Student: Which surface of the target does this nanobody cover?

Tutor: The target is a DNA primase/nucleoside triphosphatase C-terminal domain-containing protein from Phytophthora parasitica, possibly just one domain of it. The nanobody covers its N-terminal strand and helix, along with a neighbouring helix end and loop. All structures and changes in binding here come from computation rather than laboratory measurement.

Student: The target sequence is: MTTASNEGIVNYVNELKESGLNGIVHTESQGQYRVERDIMYQHYQRWCETAGEVPDKRSKFCEKLSKLDKRITFKRYKESGATPYGFFFPIDFNQV

The starting nanobody is: DVQLVESGGGLVQAGGSLGLSCAASGTISSVNIAGWYRQAPGKQREMVATSFSTGDTDYADSAKGRFTISRDNAKNTVYLQMNSLKPEDTAVYYCNYLLLDSRNRYRYYWGQGTQVTVSS

Here is the predicted structure of the unmutated complex.
Amino acid sequence: MTTASNEGIVNYVNELKESGLNGIVHTESQGQYRVERDIMYQHYQRWCETAGEVPDKRSKFCEKLSKLDKRITFKRYKESGATPYGFFFPIDFNQV
Amino acid sequence: DVQLVESGGGLVQAGGSLGLSCAASGTISSVNIAGWYRQAPGKQREMVATSFSTGDTDYADSAKGRFTISRDNAKNTVYLQMNSLKPEDTAVYYCNYLLLDSRNRYRYYWGQGTQVTVSS
Repeated sequence: MTTASNEGIVNYVNELKESGLNGIVHTESQGQYRVERDIMYQHYQRWCETAGEVPDKRSKFCEKLSKLDKRITFKRYKESGATPYGFFFPIDFNQV
Repeated sequence: DVQLVESGGGLVQAGGSLGLSCAASGTISSVNIAGWYRQAPGKQREMVATSFSTGDTDYADSAKGRFTISRDNAKNTVYLQMNSLKPEDTAVYYCNYLLLDSRNRYRYYWGQGTQVTVSS
């Protein structure tokens, strides 16, 4: 039997593919959407709570998310003298 | 539908080596994640090794330094080389792939498993 069960972070990425970044604070920058790391993680945690999933710790979540879908990148960016971390998505991430 | 087929299991003496392979049949998308898991009698299934499409790998502590995951994308096949085997490695070994289904959603697919038995 080849049927698989998904882990919660996979289900979360599938939700993002469907709904995009609706309800997540993001910034359009240089042709991409950017979500600050802790904003992304907090949204993921809230989604897990309502979906009945146990969230990964932040470090594991950040490691896994960009490895699940290569269109998602995780990197530092410059903002007002700081270099926070963020997730970057193509504008068409939820394209049908 | 996608079918995963493990091979390479068997009986081996402690200290020995064994190579597992897992080939996907049918039409598949690019393999995002391929991995090996194992389940010993009376225990929960545990991750052994994971290969990401980025080229990154991850190993359980019990496998580090002894097991190596590799993949051949042209053959849609993932391998697990197991060296320095111990009796506690005895388990059914399962491969899995993360693939897109017909609705363009990520989903894990699992093989049926192959038995590895390590005698003392």

Numbering each chain sequentially, without an antibody scheme, where do they meet?

Tutor: In the binder's CDR3, Tyr106 lies against target Val13, Lys17 and Asp69, and its backbone hydrogen-bonds to Asn6 and Asn14. Binder Tyr108 rests on target Glu7 and Val10. From CDR2, Phe52 and Asp56 meet target Lys67, while Asn32 in CDR1 hydrogen-bonds to the backbone of target Leu68.

Student: What does F52M, in CDR2, do?

Tutor: This variant is expected to be a much weaker binder. Phe52 leans on target Lys67, whereas with methionine the nanobody cannot be placed reliably. A flat ring may support the lysine's long side chain better than a flexible one does.

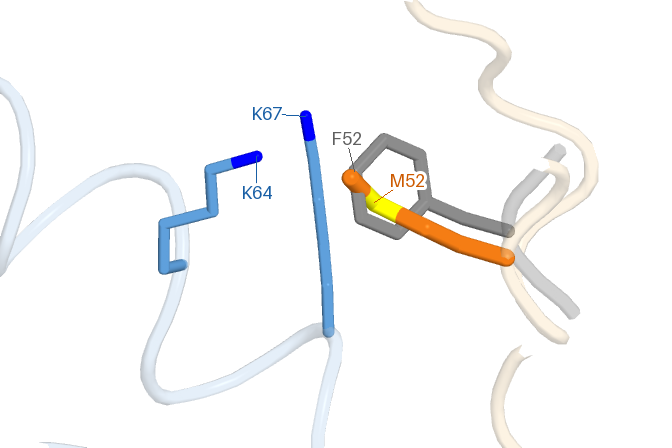
F52M near target Lys64 and Lys67, with the old side chain gray, the new one orange and target residues blue. Each close-up shows one of several predicted models, with close polar atoms joined by dashes; only those that persist from model to model count as bonds in the text.

Student: And Y109I, in CDR3?

Tutor: A weaker binder is expected. Tyr109 only grazes target Ala4, and isoleucine keeps no lasting contact. Its branched shape may fit this spot less well than a ring.

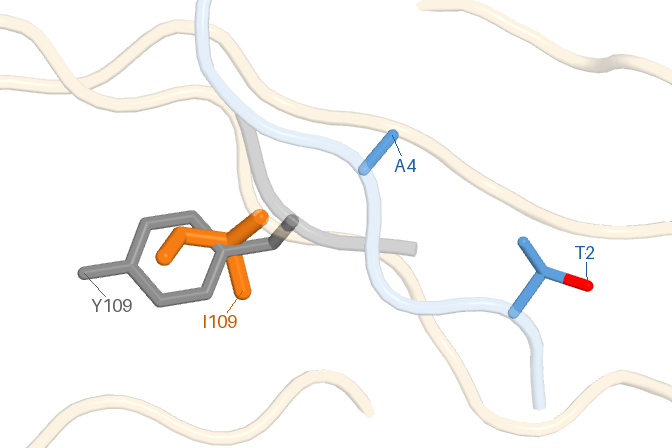
Y109I beside target Thr2 and Ala4.

Student: What about Y109M at the same position?

Tutor: It is expected to bind much more weakly, and no dependable complex emerges. Losing a light touch on target Ala4 hardly explains that, though both swaps at this position remove an aromatic ring.

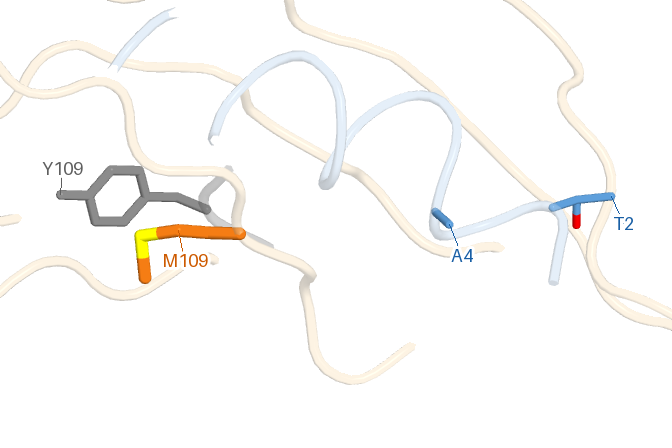
Y109M with target Thr2 and Ala4.

Student: How does N104H, also in CDR3, fare?

Tutor: The prediction is a weaker binder. The backbone of Asn104 hydrogen-bonds to target Lys17, while histidine lies against target Val96 instead. Binder Leu4 and Tyr109 gain contacts at the target's N-terminus, but Asp56 stops resting on target Lys67, so the gains apparently fail to cover the losses.

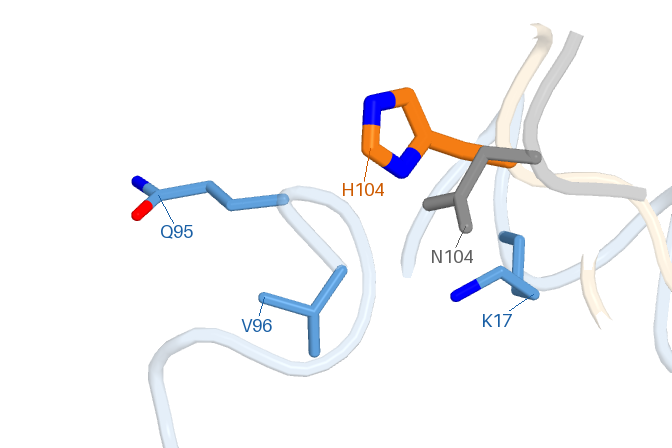
N104H among target Lys17, Gln95 and Val96.

Student: What happens with N32Y/R103S/R105L/Y108L, across CDR1 and CDR3?

Tutor: That is expected to be a weaker binder, and its placement is uncertain. In the parent sequence, Asn32 bonds to target Leu68, Arg105 forms a salt bridge with target Glu18, and Tyr108 covers target Glu7 and Val10; Arg103 has no regular partner. No single swap can take the blame.

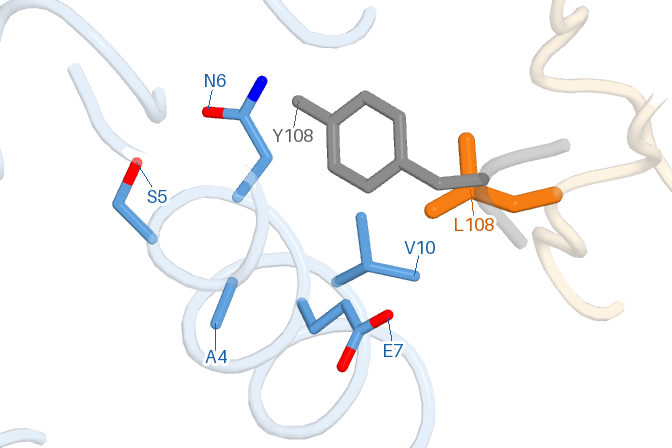
Y108L alongside target Ala4, Ser5, Asn6, Glu7 and Val10.

Student: And F52V/Y106R/R107P/Y109D?

Tutor: Much weaker binding is predicted, with no trustworthy arrangement of the complex. The binder loses the rings that meet target Lys67, Val13 and Ala4, and proline may distort the CDR3 backbone near target Asn6. These effects cannot be separated.

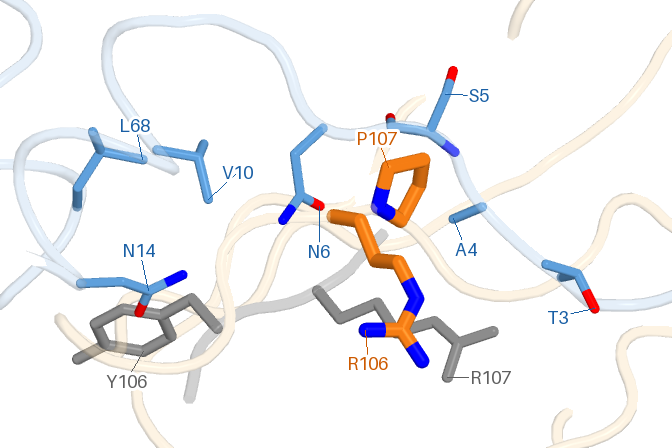
Y106R and R107P laid onto the parent's pose, near target Ala4, Asn6, Val10, Asn14 and Leu68.

Student: What comes of S53W/T54F/D56Q/R107A, mostly in CDR2?

Tutor: It is expected to be a weaker binder. Where serine and threonine only brush target Lys67, Trp53 bonds to its backbone and Phe54 lies against it. Trp53 also reaches target Lys70, binder Leu4 and Tyr109 pick up target Thr2, and Ala107 makes only glancing contacts, like the arginine before it. However, Gln56 gives up the salt bridge to Lys67, which may outweigh the added packing.

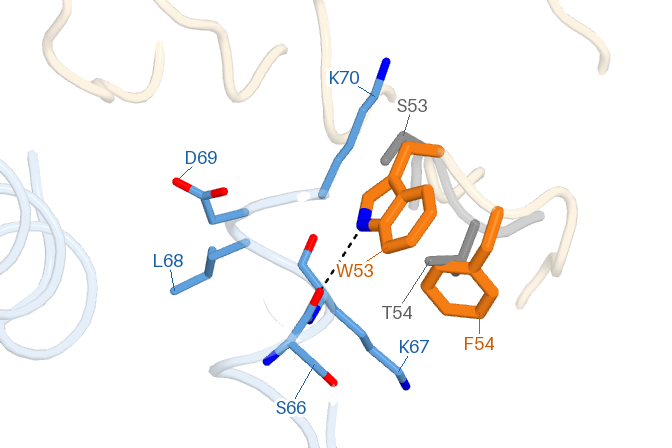
S53W and T54F along target residues Ser66 to Lys70.

Student: How about D56N/Y106W/R107F/Y108A?

Tutor: A far weaker binder is expected, and the nanobody finds no convincing position. Asn56 lacks the charge that pairs with target Lys67, Trp106 may be too large for the site by target Val13, and Ala108 has little with which to cover target Val10. Phe107 replaces a marginal contact. Any of them could contribute.

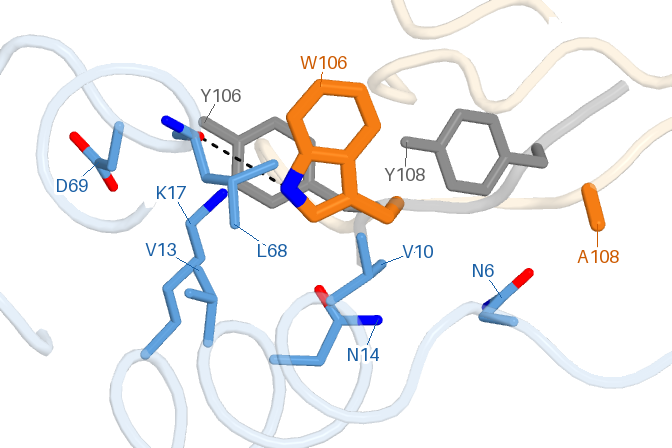
Y106W and Y108A facing target Asn6, Val10, Val13, Lys17 and Asp69.

Student: And N32Y/I33Y/T54P/Y108L, spanning all three CDRs?

Tutor: This too is expected to bind much more weakly, with no reliable complex to inspect. Large rings replace Asn32 and Ile33 beside target Leu68, proline constrains CDR2 near target Lys67, and the ring over target Val10 disappears. Crowding and lost packing are both plausible.

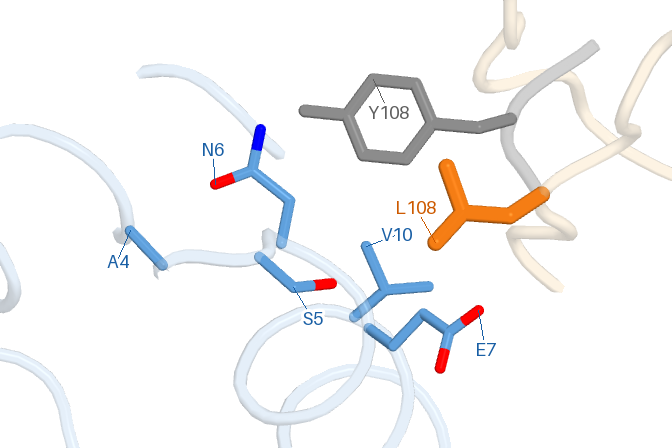
Y108L near target Ala4, Ser5, Asn6, Glu7 and Val10.

Student: What does R107L do by itself in CDR3?

Tutor: It is expected to be a stronger binder, and it becomes the parent sequence. Arginine only skims target Ala4 and Asn6, whereas leucine settles against Ala4. Binder Tyr109 now rests on target Thr2 and Ala4, and the backbone of framework Leu4 bonds to Thr2. A nonpolar side chain probably suits the alanine's methyl group and lets the target strand lie closer.

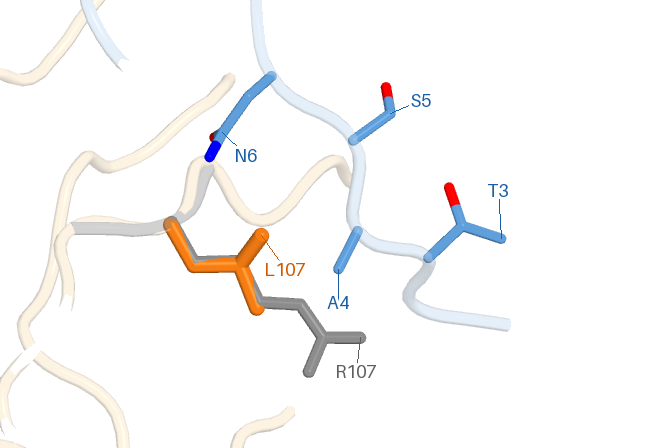
R107L beside target Thr3, Ala4, Ser5 and Asn6.

Student: From there, what about F52H/D58Y/L107V/Y109F?

Tutor: Stronger binding is predicted again, and all four swaps enter the parent sequence. His52 keeps a ring against target Lys67. Tyr58 joins it there, replacing an aspartate that sits near the like-charged target Glu63. Phe109 retains target Thr2 and Ala4, and binder Leu4 adds packing against Thr2, although Val107 touches Ala4 only lightly and binder Leu98 leaves target Val10. Relief of charge repulsion may help, but no variant isolates it.

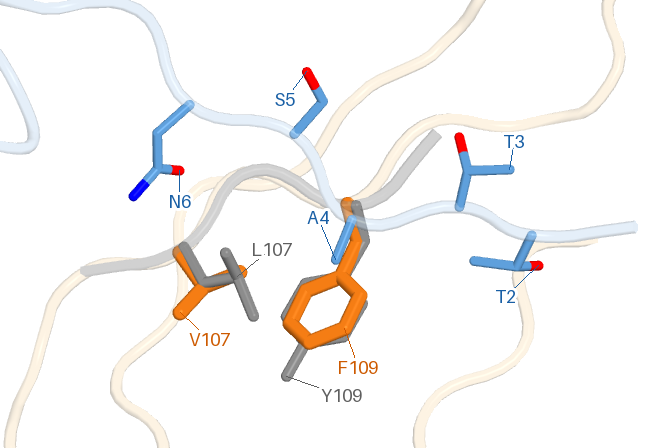
Y109F and L107V along target residues Thr2 to Asn6.

Student: What follows from V107N?

Tutor: The variant is expected to be a much weaker binder, and its docking is uncertain. Valine's faint contacts with target Ala4 and Asn6 do not account for so large a change. Together with leucine's advantage over arginine, it suggests a preference for nonpolar side chains here.

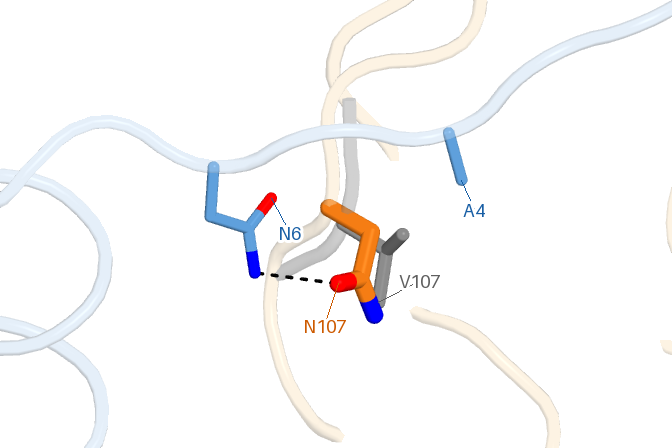
V107N next to target Ala4 and Asn6.

Student: And L100Y, earlier in CDR3?

Tutor: Expect a much weaker binder. Leucine just brushes target Lys17, while tyrosine lies against it. Binder Asn104 also gains target Val96, and Arg105 forms a salt bridge with target Glu15. These added contacts leave the outcome unexplained.

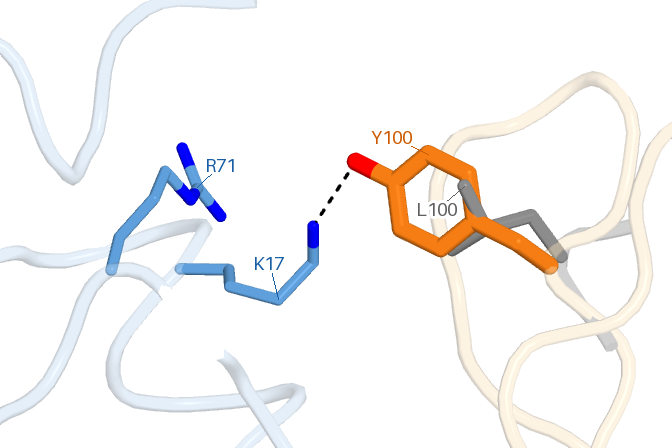
L100Y near target Lys17 and Arg71.

Student: What about L100G?

Tutor: That is also predicted to bind far more weakly, with no well-defined complex. Since Leu100 scarcely reaches target Lys17, its role may be to hold CDR3 in shape, which neither a bulky ring nor a flexible glycine would reproduce.

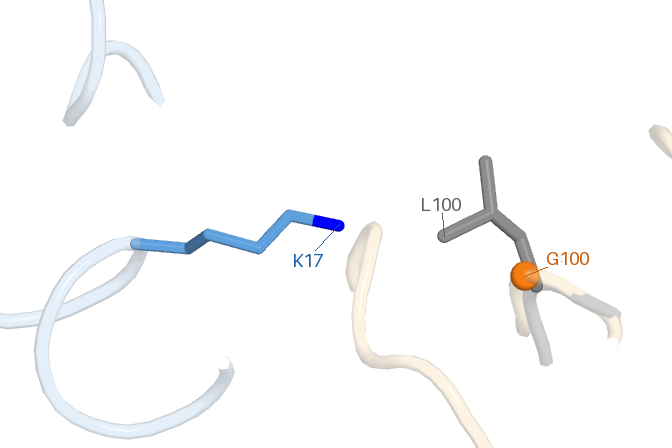
L100G beside target Lys17.

Student: How does N32Y fare alone, in CDR1?

Tutor: It is expected to be a much weaker binder. Asn32 hydrogen-bonds to the backbone of target Leu68, and with tyrosine the nanobody has no credible placement. The ring probably cannot fit where the small amide does. Both earlier variants carrying this swap also fall behind their parent.

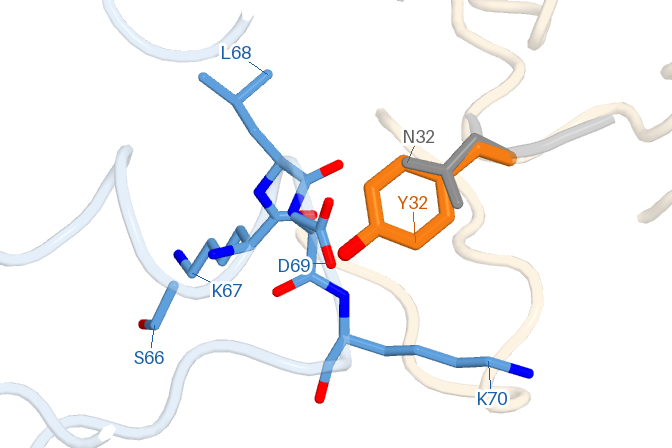
N32Y laid onto the parent's pose, by target residues Ser66 to Lys70.

Student: What does T54D do in CDR2?

Tutor: A stronger binder is expected, so the swap joins the parent sequence. Threonine hardly reaches target Lys70, but aspartate lies against it and forms a salt bridge. Binder Asp56 gains a salt bridge to the same lysine, and Tyr58 a hydrogen bond. The added negative charge seems to gather CDR2 around the lysine's positive tip.

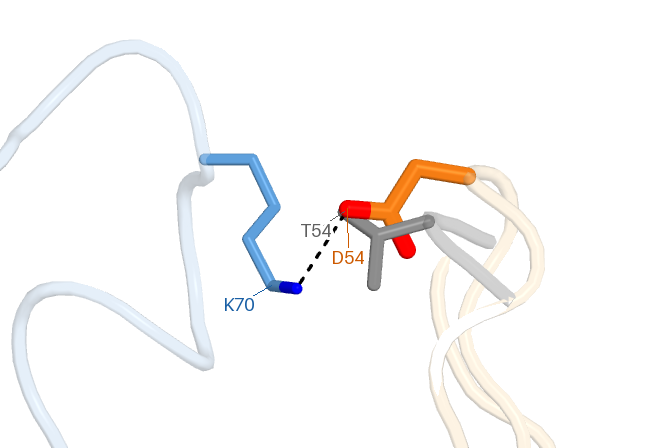
T54D with target Lys70.

Student: And H52R, in the same loop?

Tutor: It is expected to be a weaker binder. His52 rests on target Lys67 and bonds to its backbone, whereas arginine shifts to target Lys70. The hydrogen bonds from binder Asn32 to target Leu68 and from binder Tyr58 to Lys70 both disappear. A long, positive side chain may disturb the arrangement around these lysines.

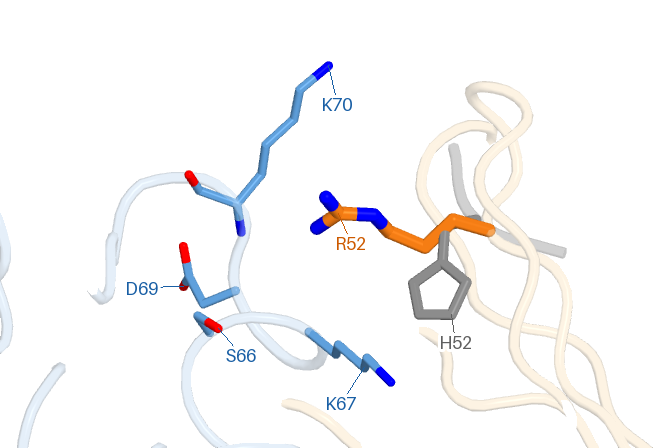
H52R among target Ser66, Lys67, Asp69 and Lys70.

Student: Which design comes out best overall?

Tutor: The one carrying F52H/T54D/D58Y/R107V/Y109F, which is expected to be a much stronger binder than the starting nanobody. Its sequence is: DVQLVESGGGLVQAGGSLGLSCAASGTISSVNIAGWYRQAPGKQREMVATSHSDGDTYYADSAKGRFTISRDNAKNTVYLQMNSLKPEDTAVYYCNYLLLDSRNRYVYFWGQGTQVTVSS

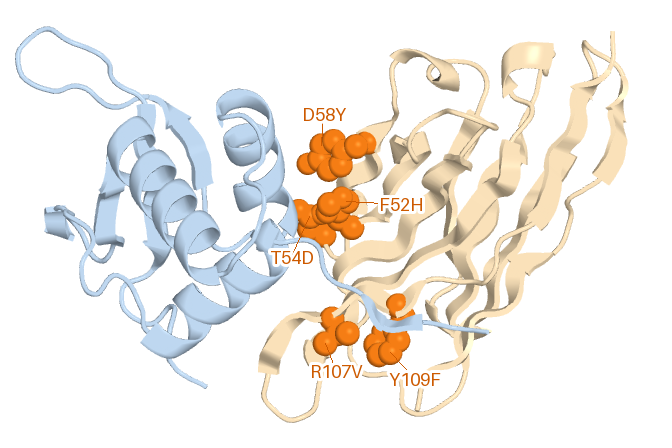
The whole final complex, with the target pale blue, the binder pale orange and side chains that differ from the start as orange spheres.

Student: So what does this target want from a binder?

Tutor: The predictions favor keeping binder Tyr106 and Tyr108 against the target helix bearing Val10, Val13 and Lys17, although neither tyrosine is ever swapped alone. Along the target's N-terminal stretch, from Thr2 to Asn6, they favor backbone hydrogen bonds from binder Leu4, Tyr108 and Trp110, with an aromatic ring at binder position 109 and leucine or valine at 107.

Around target Lys67 and Lys70, they favor binder rings at 52 and 58 and aspartates at 54 and 56, with the small Asn32 bonding to the backbone of target Leu68. They argue against tyrosine at binder position 32, methionine or arginine at 52, histidine at 104, asparagine at 107 and loss of the ring at 109. They also favor leaving binder Leu100 in place, even though it hardly meets the target.